# Nanobody substitutions at the interface with a DUF2789 protein

The target was a DUF2789 domain-containing protein from Pseudomonadota.

Target sequence: MDTSPHNFAALFKQLGLPNSHQEIDAFLAAHRLADGQALADAPFWNAAQAEFLREALEEDSDWAEEVDELACRLSR

Starting nanobody, numbered sequentially: EVQLLESGGGEVQPGGSLRLSCAASGFTHRITASSWYRQAPGKQREWVSEIQSTGMIYYAESVKGRFTISRDNAKNTLYLQMSSLRAEDTAVYYCAKFVKVTLLLYKVHWGQGTLVTVKP

The predicted pose of the binder on its target:
């Protein structure tokens, strides 16, 4: 299990995404979940990203709160 | 039965203040975020502010410094303190709760809205 401090920027790093405040804001502005779409099923994830997100939620991992926040912010 | 009841809307002069409330009841699933949205006539609903279950607070740029979101967990009530109101703040304001229904799925519950009118 990853024991690193968990925060929203660390989630982006774990996903292999740019993780500065500006880069995170840009990502969230550029992507949106469709109504009724599960987070891990969104078309803008690669396979590894989708699997990470699905596993984080299914296993109720230490990442679950940050993944919940990601889903919420993409649903705005 | 899940219920969200907004209150506190009304008419106010420019520069005035209002405090909106959203009383929540009937939730059996974990609420991950509580939010305010607004919809002006003829426009799409827009996000205004949000408080995450973690305590993180976010604001739309158009309201930063003028609006304050808060909550009272003992009363299951979400608040929006609005100050320095402008004509462009006129809208129906909606409370929304983002809930985790399963480990993999989320749902948004919406209130019915409360009207805020800022008179010119």
């Amino acid at each position: 299990m990853d024991t690193s401090p968990h925060n929203f920027a660390a989630l982006f790093k774990q996903l292999g995404l740019p993780n500065s405040h500006q880069e995170i804001d840009a990502f969230l502005a550029a992507h949106r979940l469709a109504d009724g779409q599960a987070l891990a099923d969104a078309p803008f994830w690669n396979a590894a990203q989708a699997e990470f997100l699905r596993e984080a939620l299914e296993e109720d991992s230490d990442w679950a709160e940050e993944v919940d926040e990601l889903a919420c912010r993409l649903s705005r | 039965e899940v219920q969200l009841l907004e209150s506190g809307g009304g008419e106010v002069q420019p520069g005035g203040s209002l405090r909106l409330s959203c009383a929540a009841s009937g939730f059996t699933h974990r609420i991950t975020a509580s939010s305010w949205y607004r919809q002006a006539p003829g426009k799409q609903r827009e996000w205004v502010s949000e408080i995450q279950s973690t305590g993180m607070i976010y604001y739309a740029e158009s309201v930063k410094g003028r609006f304050t979101i808060s909550r009272d967990n003992a009363k299951n009530t979400l608040y929006l303190q609005m100050s320095s109101l402008r004509a462009e703040d006129t809208a129906v304001y909606y409370c929304a709760k983002f809930v985790k229904v399963t480990l993999l799925l989320y749902k948004v519950h919406w209130g019915q809205g409360t009207l805020v009118t800022v008179k010119p």

All structures and effects on binding described here were predicted by computation, and none was measured.

## CDR3 and CDR2 along the target's C-terminal helix

In round 1, the binder substitution p.Tyr106Trp in CDR3 gave a predicted loss relative to the starting design. Tyr106 had hydrogen-bonded to target Asp68 and rested against that residue and Ala71. Tryptophan is larger and lacks the hydroxyl, but the variant could not be placed reliably on the target, so the cause remained uncertain.

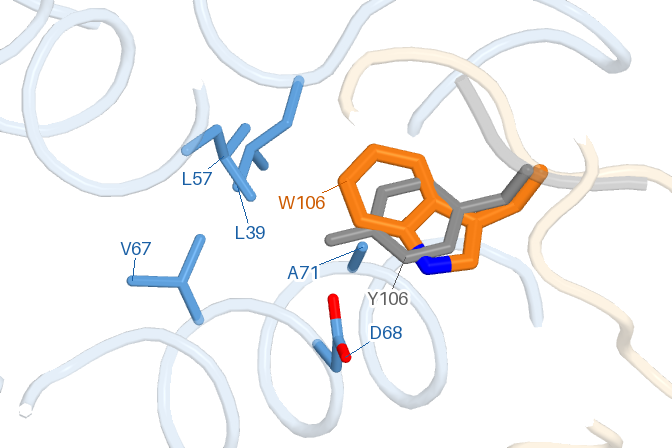
The p.Tyr106Trp site, with the old side chain in gray, the new one in orange and target residues, including Asp68 and Ala71, in blue. The close-ups each come from a single predicted structure, whose polar contacts are dashed; the text follows the consensus of the predictions, so the two can differ.

Round 2 introduced p.Tyr58Asp in CDR2, with no appreciable predicted change. The tyrosine had contacted target Glu69 and Arg73, hydrogen-bonding to the former, whereas the aspartate formed a salt bridge with target Arg76. The new charge pair may have offset the lost contacts. The starting design was retained.

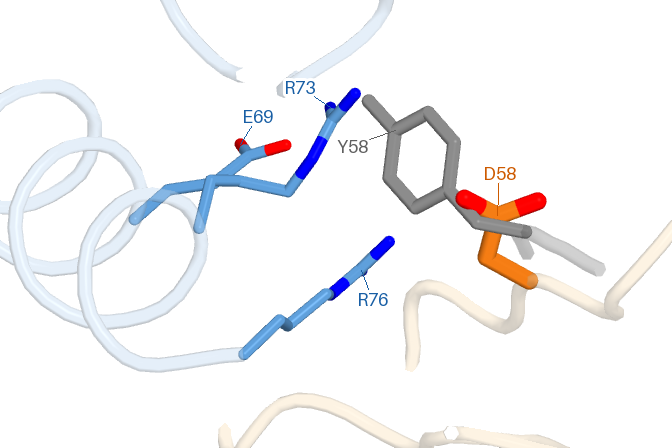
Binder p.Tyr58Asp with target Glu69, Arg73 and Arg76.

Round 3 combined p.Gln52Phe and p.Met56Lys in CDR2 and produced a predicted gain. Gln52 had touched only target Glu69, while the phenylalanine ring also covered Cys72 and Arg73. Met56 had made no steady contact, but lysine formed a salt bridge with target Glu69. Binder Ala33 lost its contact with target Cys72. Broader packing, charge pairing or both could have helped, and the pair was carried forward in the best design so far.

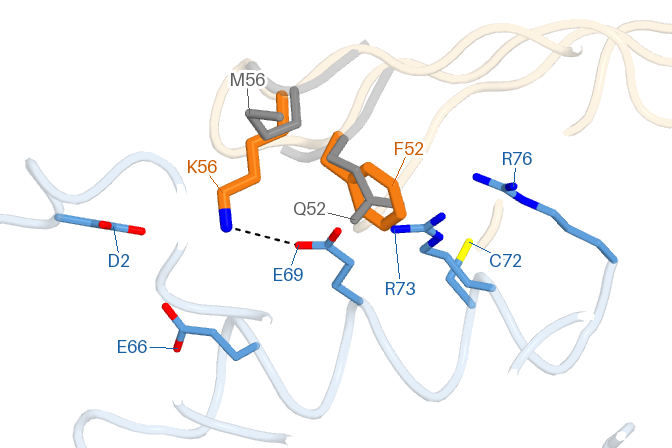
Binder p.Gln52Phe and p.Met56Lys with target residues including Glu69, Cys72 and Arg73.

In round 4, p.Phe98Tyr in CDR3 led to a predicted loss. Phe98 had lain against target Ala71 and Cys72, whereas tyrosine met Cys72 and Ser75. Elsewhere, binder Thr32 gained contact with target Cys72, and binder Leu104 parted from target Glu58. The added hydroxyl probably suited the small, nonpolar patch around target Ala71 poorly.

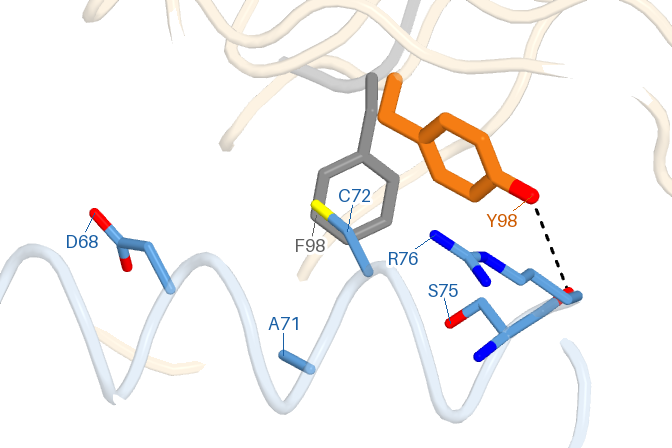
Binder p.Phe98Tyr with target residues including Ala71, Cys72 and Ser75.

Pairing p.Tyr58His with p.Phe98Trp in round 5 brought a large predicted loss. In the best design so far, Tyr58 leaned on target Arg73, and Phe98 on target Ala71 and Cys72. No dependable model of the new complex emerged. The larger ring at binder position 98 may have fitted badly, although its effect could not be separated from that of the histidine.

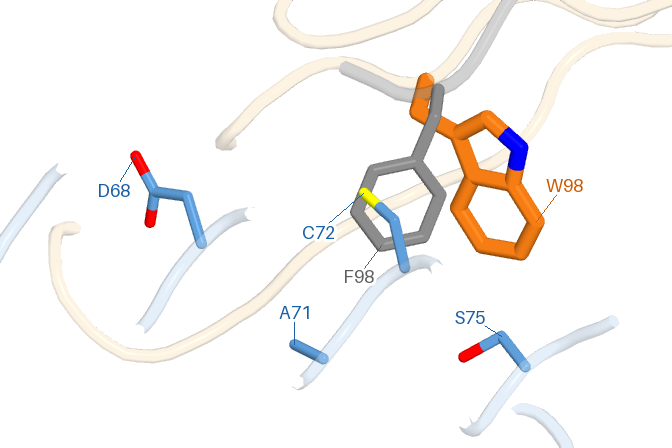
Binder p.Phe98Trp with target Asp68, Ala71, Cys72 and Ser75.

Round 6 tested p.Leu105Tyr and p.Tyr106Lys in CDR3, and the predicted loss was large. Leu105 had touched target Ala38, while Tyr106 had engaged target Asp68 and Ala71. The variant's position on the target was unresolved. Lysine could in principle pair with an aspartate, but it may have been a poor replacement for a ring, and the added bulk at binder position 105 could also have contributed.

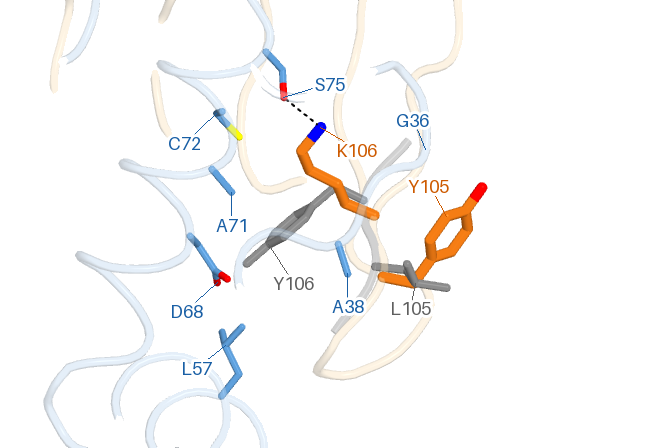
Binder p.Leu105Tyr and p.Tyr106Lys with target residues including Ala38, Asp68 and Ala71.

In round 7, p.Thr54Tyr in CDR2 left predicted binding about the same. Like threonine, tyrosine touched target Glu65, and it added hydrogen bonds to that residue's backbone and to target Glu69. CDR3 contacts also changed: binder Leu104 gained a backbone hydrogen bond with target Leu39 but left Glu58, and binder Leu105 moved from target Ala38 to Gly36. The extra hydrogen bonds brought no evident net benefit, and Thr54 was kept.

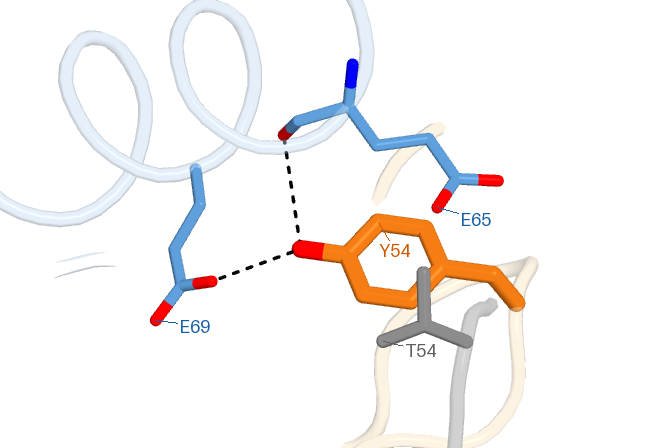
Binder p.Thr54Tyr with target Glu65 and Glu69.

## CDR3 and the target surface around Ala38 and Glu58

Round 8 joined p.Phe98Leu to p.Leu104Tyr, resulting in a predicted loss. Leu98 kept the contact with target Cys72 but no longer reached Ala71. Binder Leu104 had rested on target Leu57 and Glu58. Its replacement lay against target Arg54 and Glu58, hydrogen-bonded to Glu58 and made a backbone hydrogen bond with Leu39. Reduced packing at binder position 98 may have outweighed these additions.

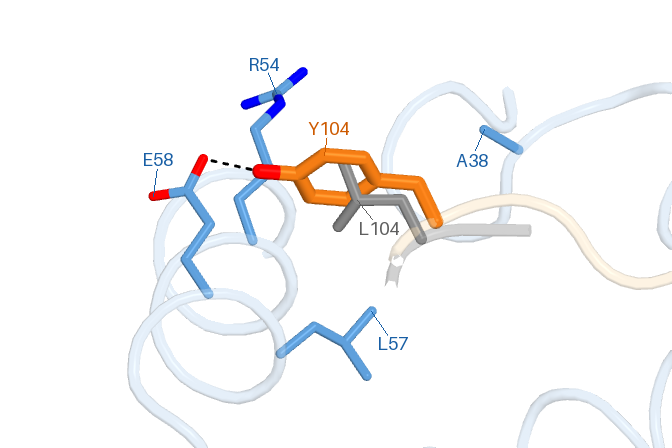
Binder p.Leu104Tyr with target Ala38, Arg54, Leu57 and Glu58.

For p.Phe98Leu with p.Leu103Asn, in round 9, a loss was also predicted. Leu98 again missed target Ala71. Binder Leu103 had touched target Glu58, whereas asparagine contacted Leu57 and hydrogen-bonded to its backbone. The substitution shared with round 8 suggested that leucine was too small at binder position 98, although it was never tested alone.

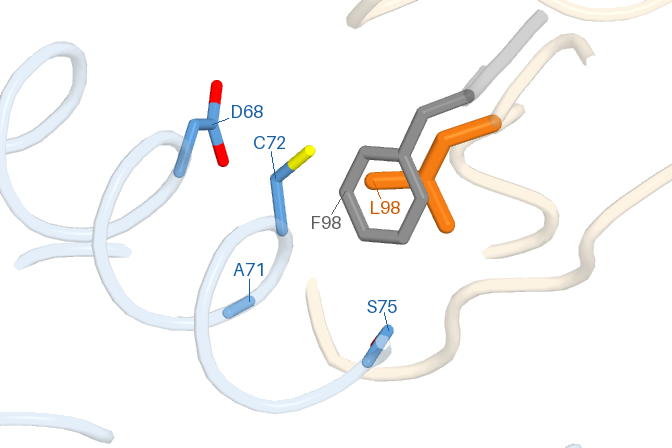
Binder p.Phe98Leu with target Asp68, Ala71, Cys72 and Ser75.

In round 10, p.Leu104Tyr and p.Leu105Thr together yielded a predicted gain. Tyr104 preserved the leucine's contacts with target Leu57 and Glu58, reached Arg54, and formed hydrogen bonds with Glu58 and, backbone to backbone, with Leu39. Thr105 touched target Ala38, as leucine had. New backbone hydrogen bonds also linked binder Tyr106 to target Gly36 and binder Val108 to target Asp35.

A ring bearing a hydroxyl plausibly suited this mixed nonpolar and charged surface. The contrast with round 8 could have reflected the retained Phe98, the new Thr105 or both. The two substitutions entered the best design so far.

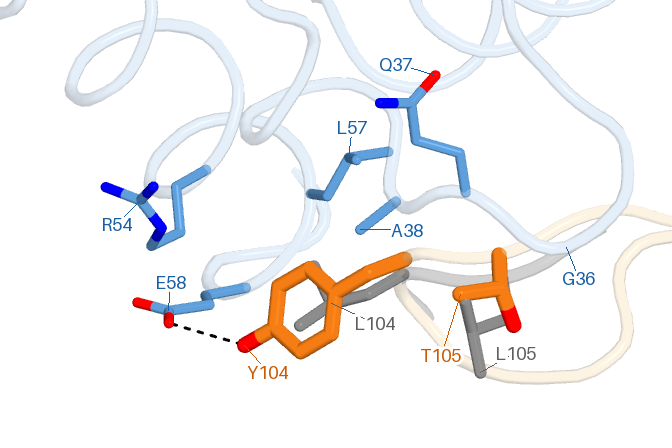
Binder p.Leu104Tyr and p.Leu105Thr with target residues including Ala38, Arg54, Leu57 and Glu58.

## Charged and nonpolar sites across the target's helices and C terminus

Round 11 introduced p.Phe52Arg and p.Phe98Tyr, for a large predicted loss. Phe52 had covered target Glu69 and Cys72, while arginine left Cys72 and formed salt bridges with Glu65 and Glu69. Tyr98 held on to target Cys72 but lost Ala71 and Ser75. The binder also shifted: its Glu50 lost the salt bridge with target Arg76 and approached the like-charged Glu69, and its Lys56 lost the bridge to that same glutamate. The new charge pairs apparently did not compensate for the disrupted arrangement.

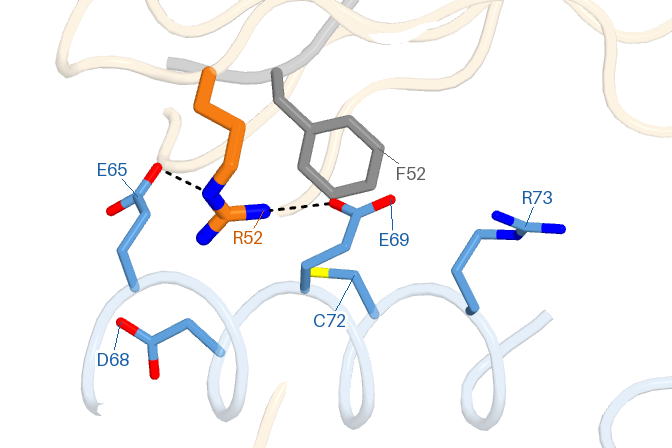
Binder p.Phe52Arg with target residues including Glu65, Asp68, Glu69 and Cys72.

With p.Leu103Val and p.Tyr106Trp, round 12 was essentially neutral in the prediction. Valine kept the leucine's contact with target Leu57 but not with Glu58. Tryptophan lost the tyrosine's hydrogen bonds to target Asp68 and Gly36, yet still lay against Asp68 and Ala71 and also reached Leu57. Set beside round 1, this suggested that tolerance of tryptophan depended on its surroundings, perhaps the smaller Val103 or the substitutions adopted in between. Neither change was kept.

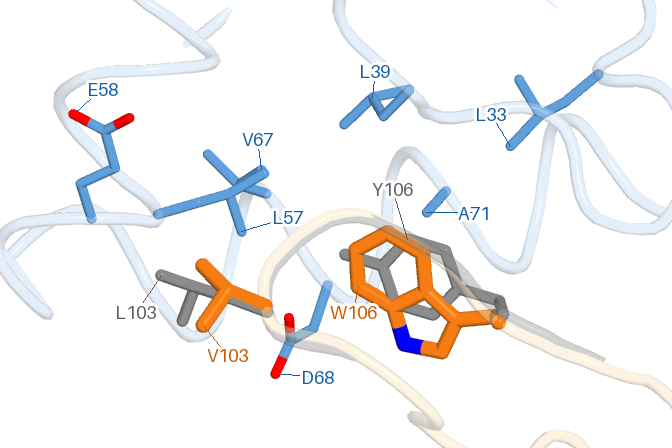
Binder p.Leu103Val and p.Tyr106Trp with target residues including Leu57, Glu58, Asp68 and Ala71.

Round 13 paired p.Glu50Asp in CDR2 with p.Leu103Tyr in CDR3 and returned a predicted loss. Asp50 preserved the salt bridge with target Arg76, and Tyr103 touched target Leu57 and Glu58 just as leucine had. The contacts therefore did not explain the result.

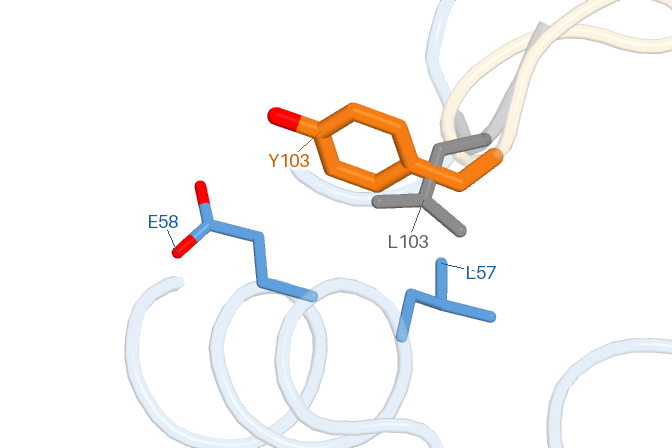
Binder p.Leu103Tyr with target Leu57 and Glu58.

In round 14, p.Leu103Asn and p.Tyr106Arg caused a large predicted loss. Leu103 had lain against target Leu57 and Glu58, and Tyr106 against target Asp68 and Ala71, but the variant had no reliably modelled binding position. As in round 6, a positive charge seemed unable to stand in for the ring at binder position 106, though a second substitution clouded both comparisons.

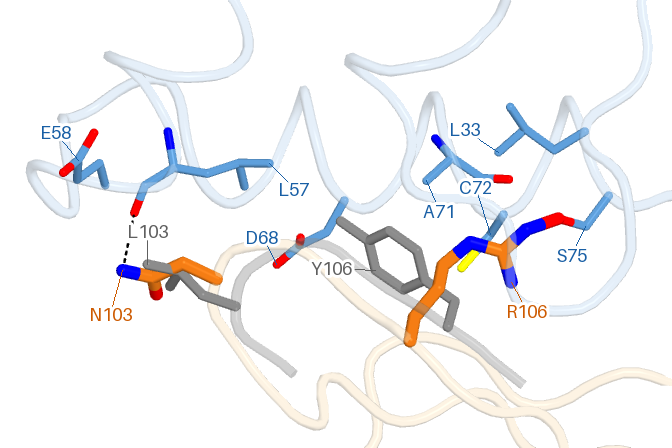
Binder p.Leu103Asn and p.Tyr106Arg with target residues including Leu57, Glu58, Asp68 and Ala71.

Round 15 combined p.Glu50Lys with the CDR3 substitution p.Lys100Tyr, and a large predicted loss followed. Glu50 had formed a salt bridge with target Arg76, and Lys100 another with target Asp68. The new complex was too uncertain for contacts to be assigned. Reversing one charge and removing the other probably spoiled the electrostatic match, but their separate effects were unknown.

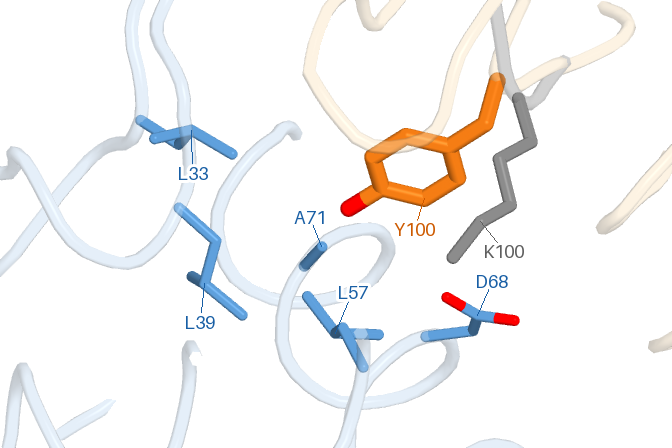
Binder p.Lys100Tyr, with the variant laid onto the earlier design's pose, and target residues including Leu57, Asp68 and Ala71.

In round 16, p.Val108Arg in CDR3 gave a predicted gain and was adopted. Valine had made a backbone hydrogen bond to target Asp35, whereas arginine hydrogen-bonded to the backbone of target Cys72. Binder Tyr58 gained a hydrogen bond to target Arg73, and binder Tyr106 lost its backbone link to target Gly36. The long side chain probably helped by bringing a hydrogen-bond donor to a carbonyl near the end of the helix.

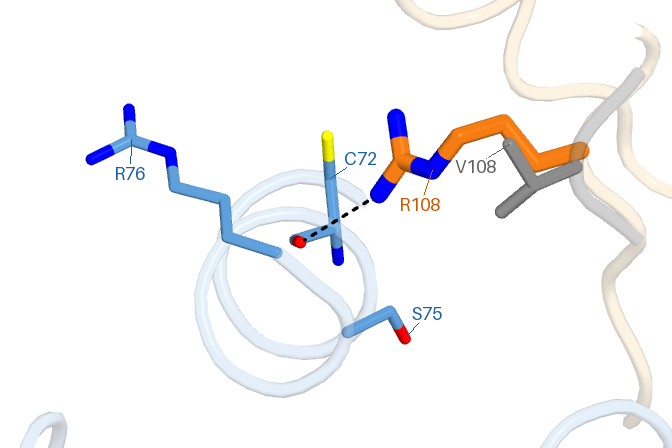
Binder p.Val108Arg with target Cys72, Ser75 and Arg76.

## The whole interface

The best design overall came from round 16 and carried p.Gln52Phe, p.Met56Lys, p.Leu104Tyr, p.Leu105Thr and p.Val108Arg. It showed a large predicted gain over the start, and its interface was modelled with moderate confidence.

Final sequence: EVQLLESGGGEVQPGGSLRLSCAASGFTHRITASSWYRQAPGKQREWVSEIFSTGKIYYAESVKGRFTISRDNAKNTLYLQMSSLRAEDTAVYYCAKFVKVTLYTYKRHWGQGTLVTVKP

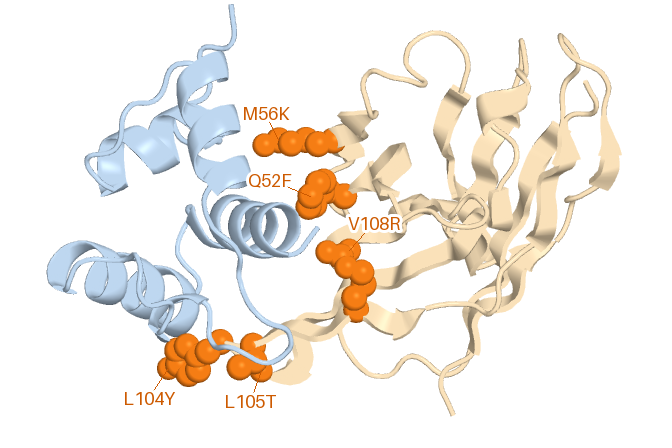
The whole final complex, with the target in pale blue, the binder in pale orange and side chains that differ from the start as orange spheres.

Along the target's C-terminal helix, the predictions favored aromatic packing flanked by complementary charges. Binder Phe52 and Phe98 covered the surface around target Ala71 and Cys72, and binder Tyr106 supplied both a ring and a hydrogen bond at target Asp68. Binder Arg30 and Lys100 paired with target Asp68, binder Lys56 with target Glu69, and binder Glu50 with target Arg76. A long donor, arginine, was preferred to valine at binder position 108. Toward target Ala38, Leu57 and Glu58, the favored binder combination was nonpolar Leu103, aromatic and hydrogen-bonding Tyr104, and small Thr105. Binder positions 54 and 58 each tolerated a quite different side chain.

The predictions disfavored every variant that replaced binder Phe98 or Glu50, as well as those with a positive charge at position 52 or 106, although among these only p.Phe98Tyr was tested alone. Added hydrogen bonds and salt bridges were no guarantee of a predicted gain, which came only when the aromatic packing and existing charge pairs were preserved.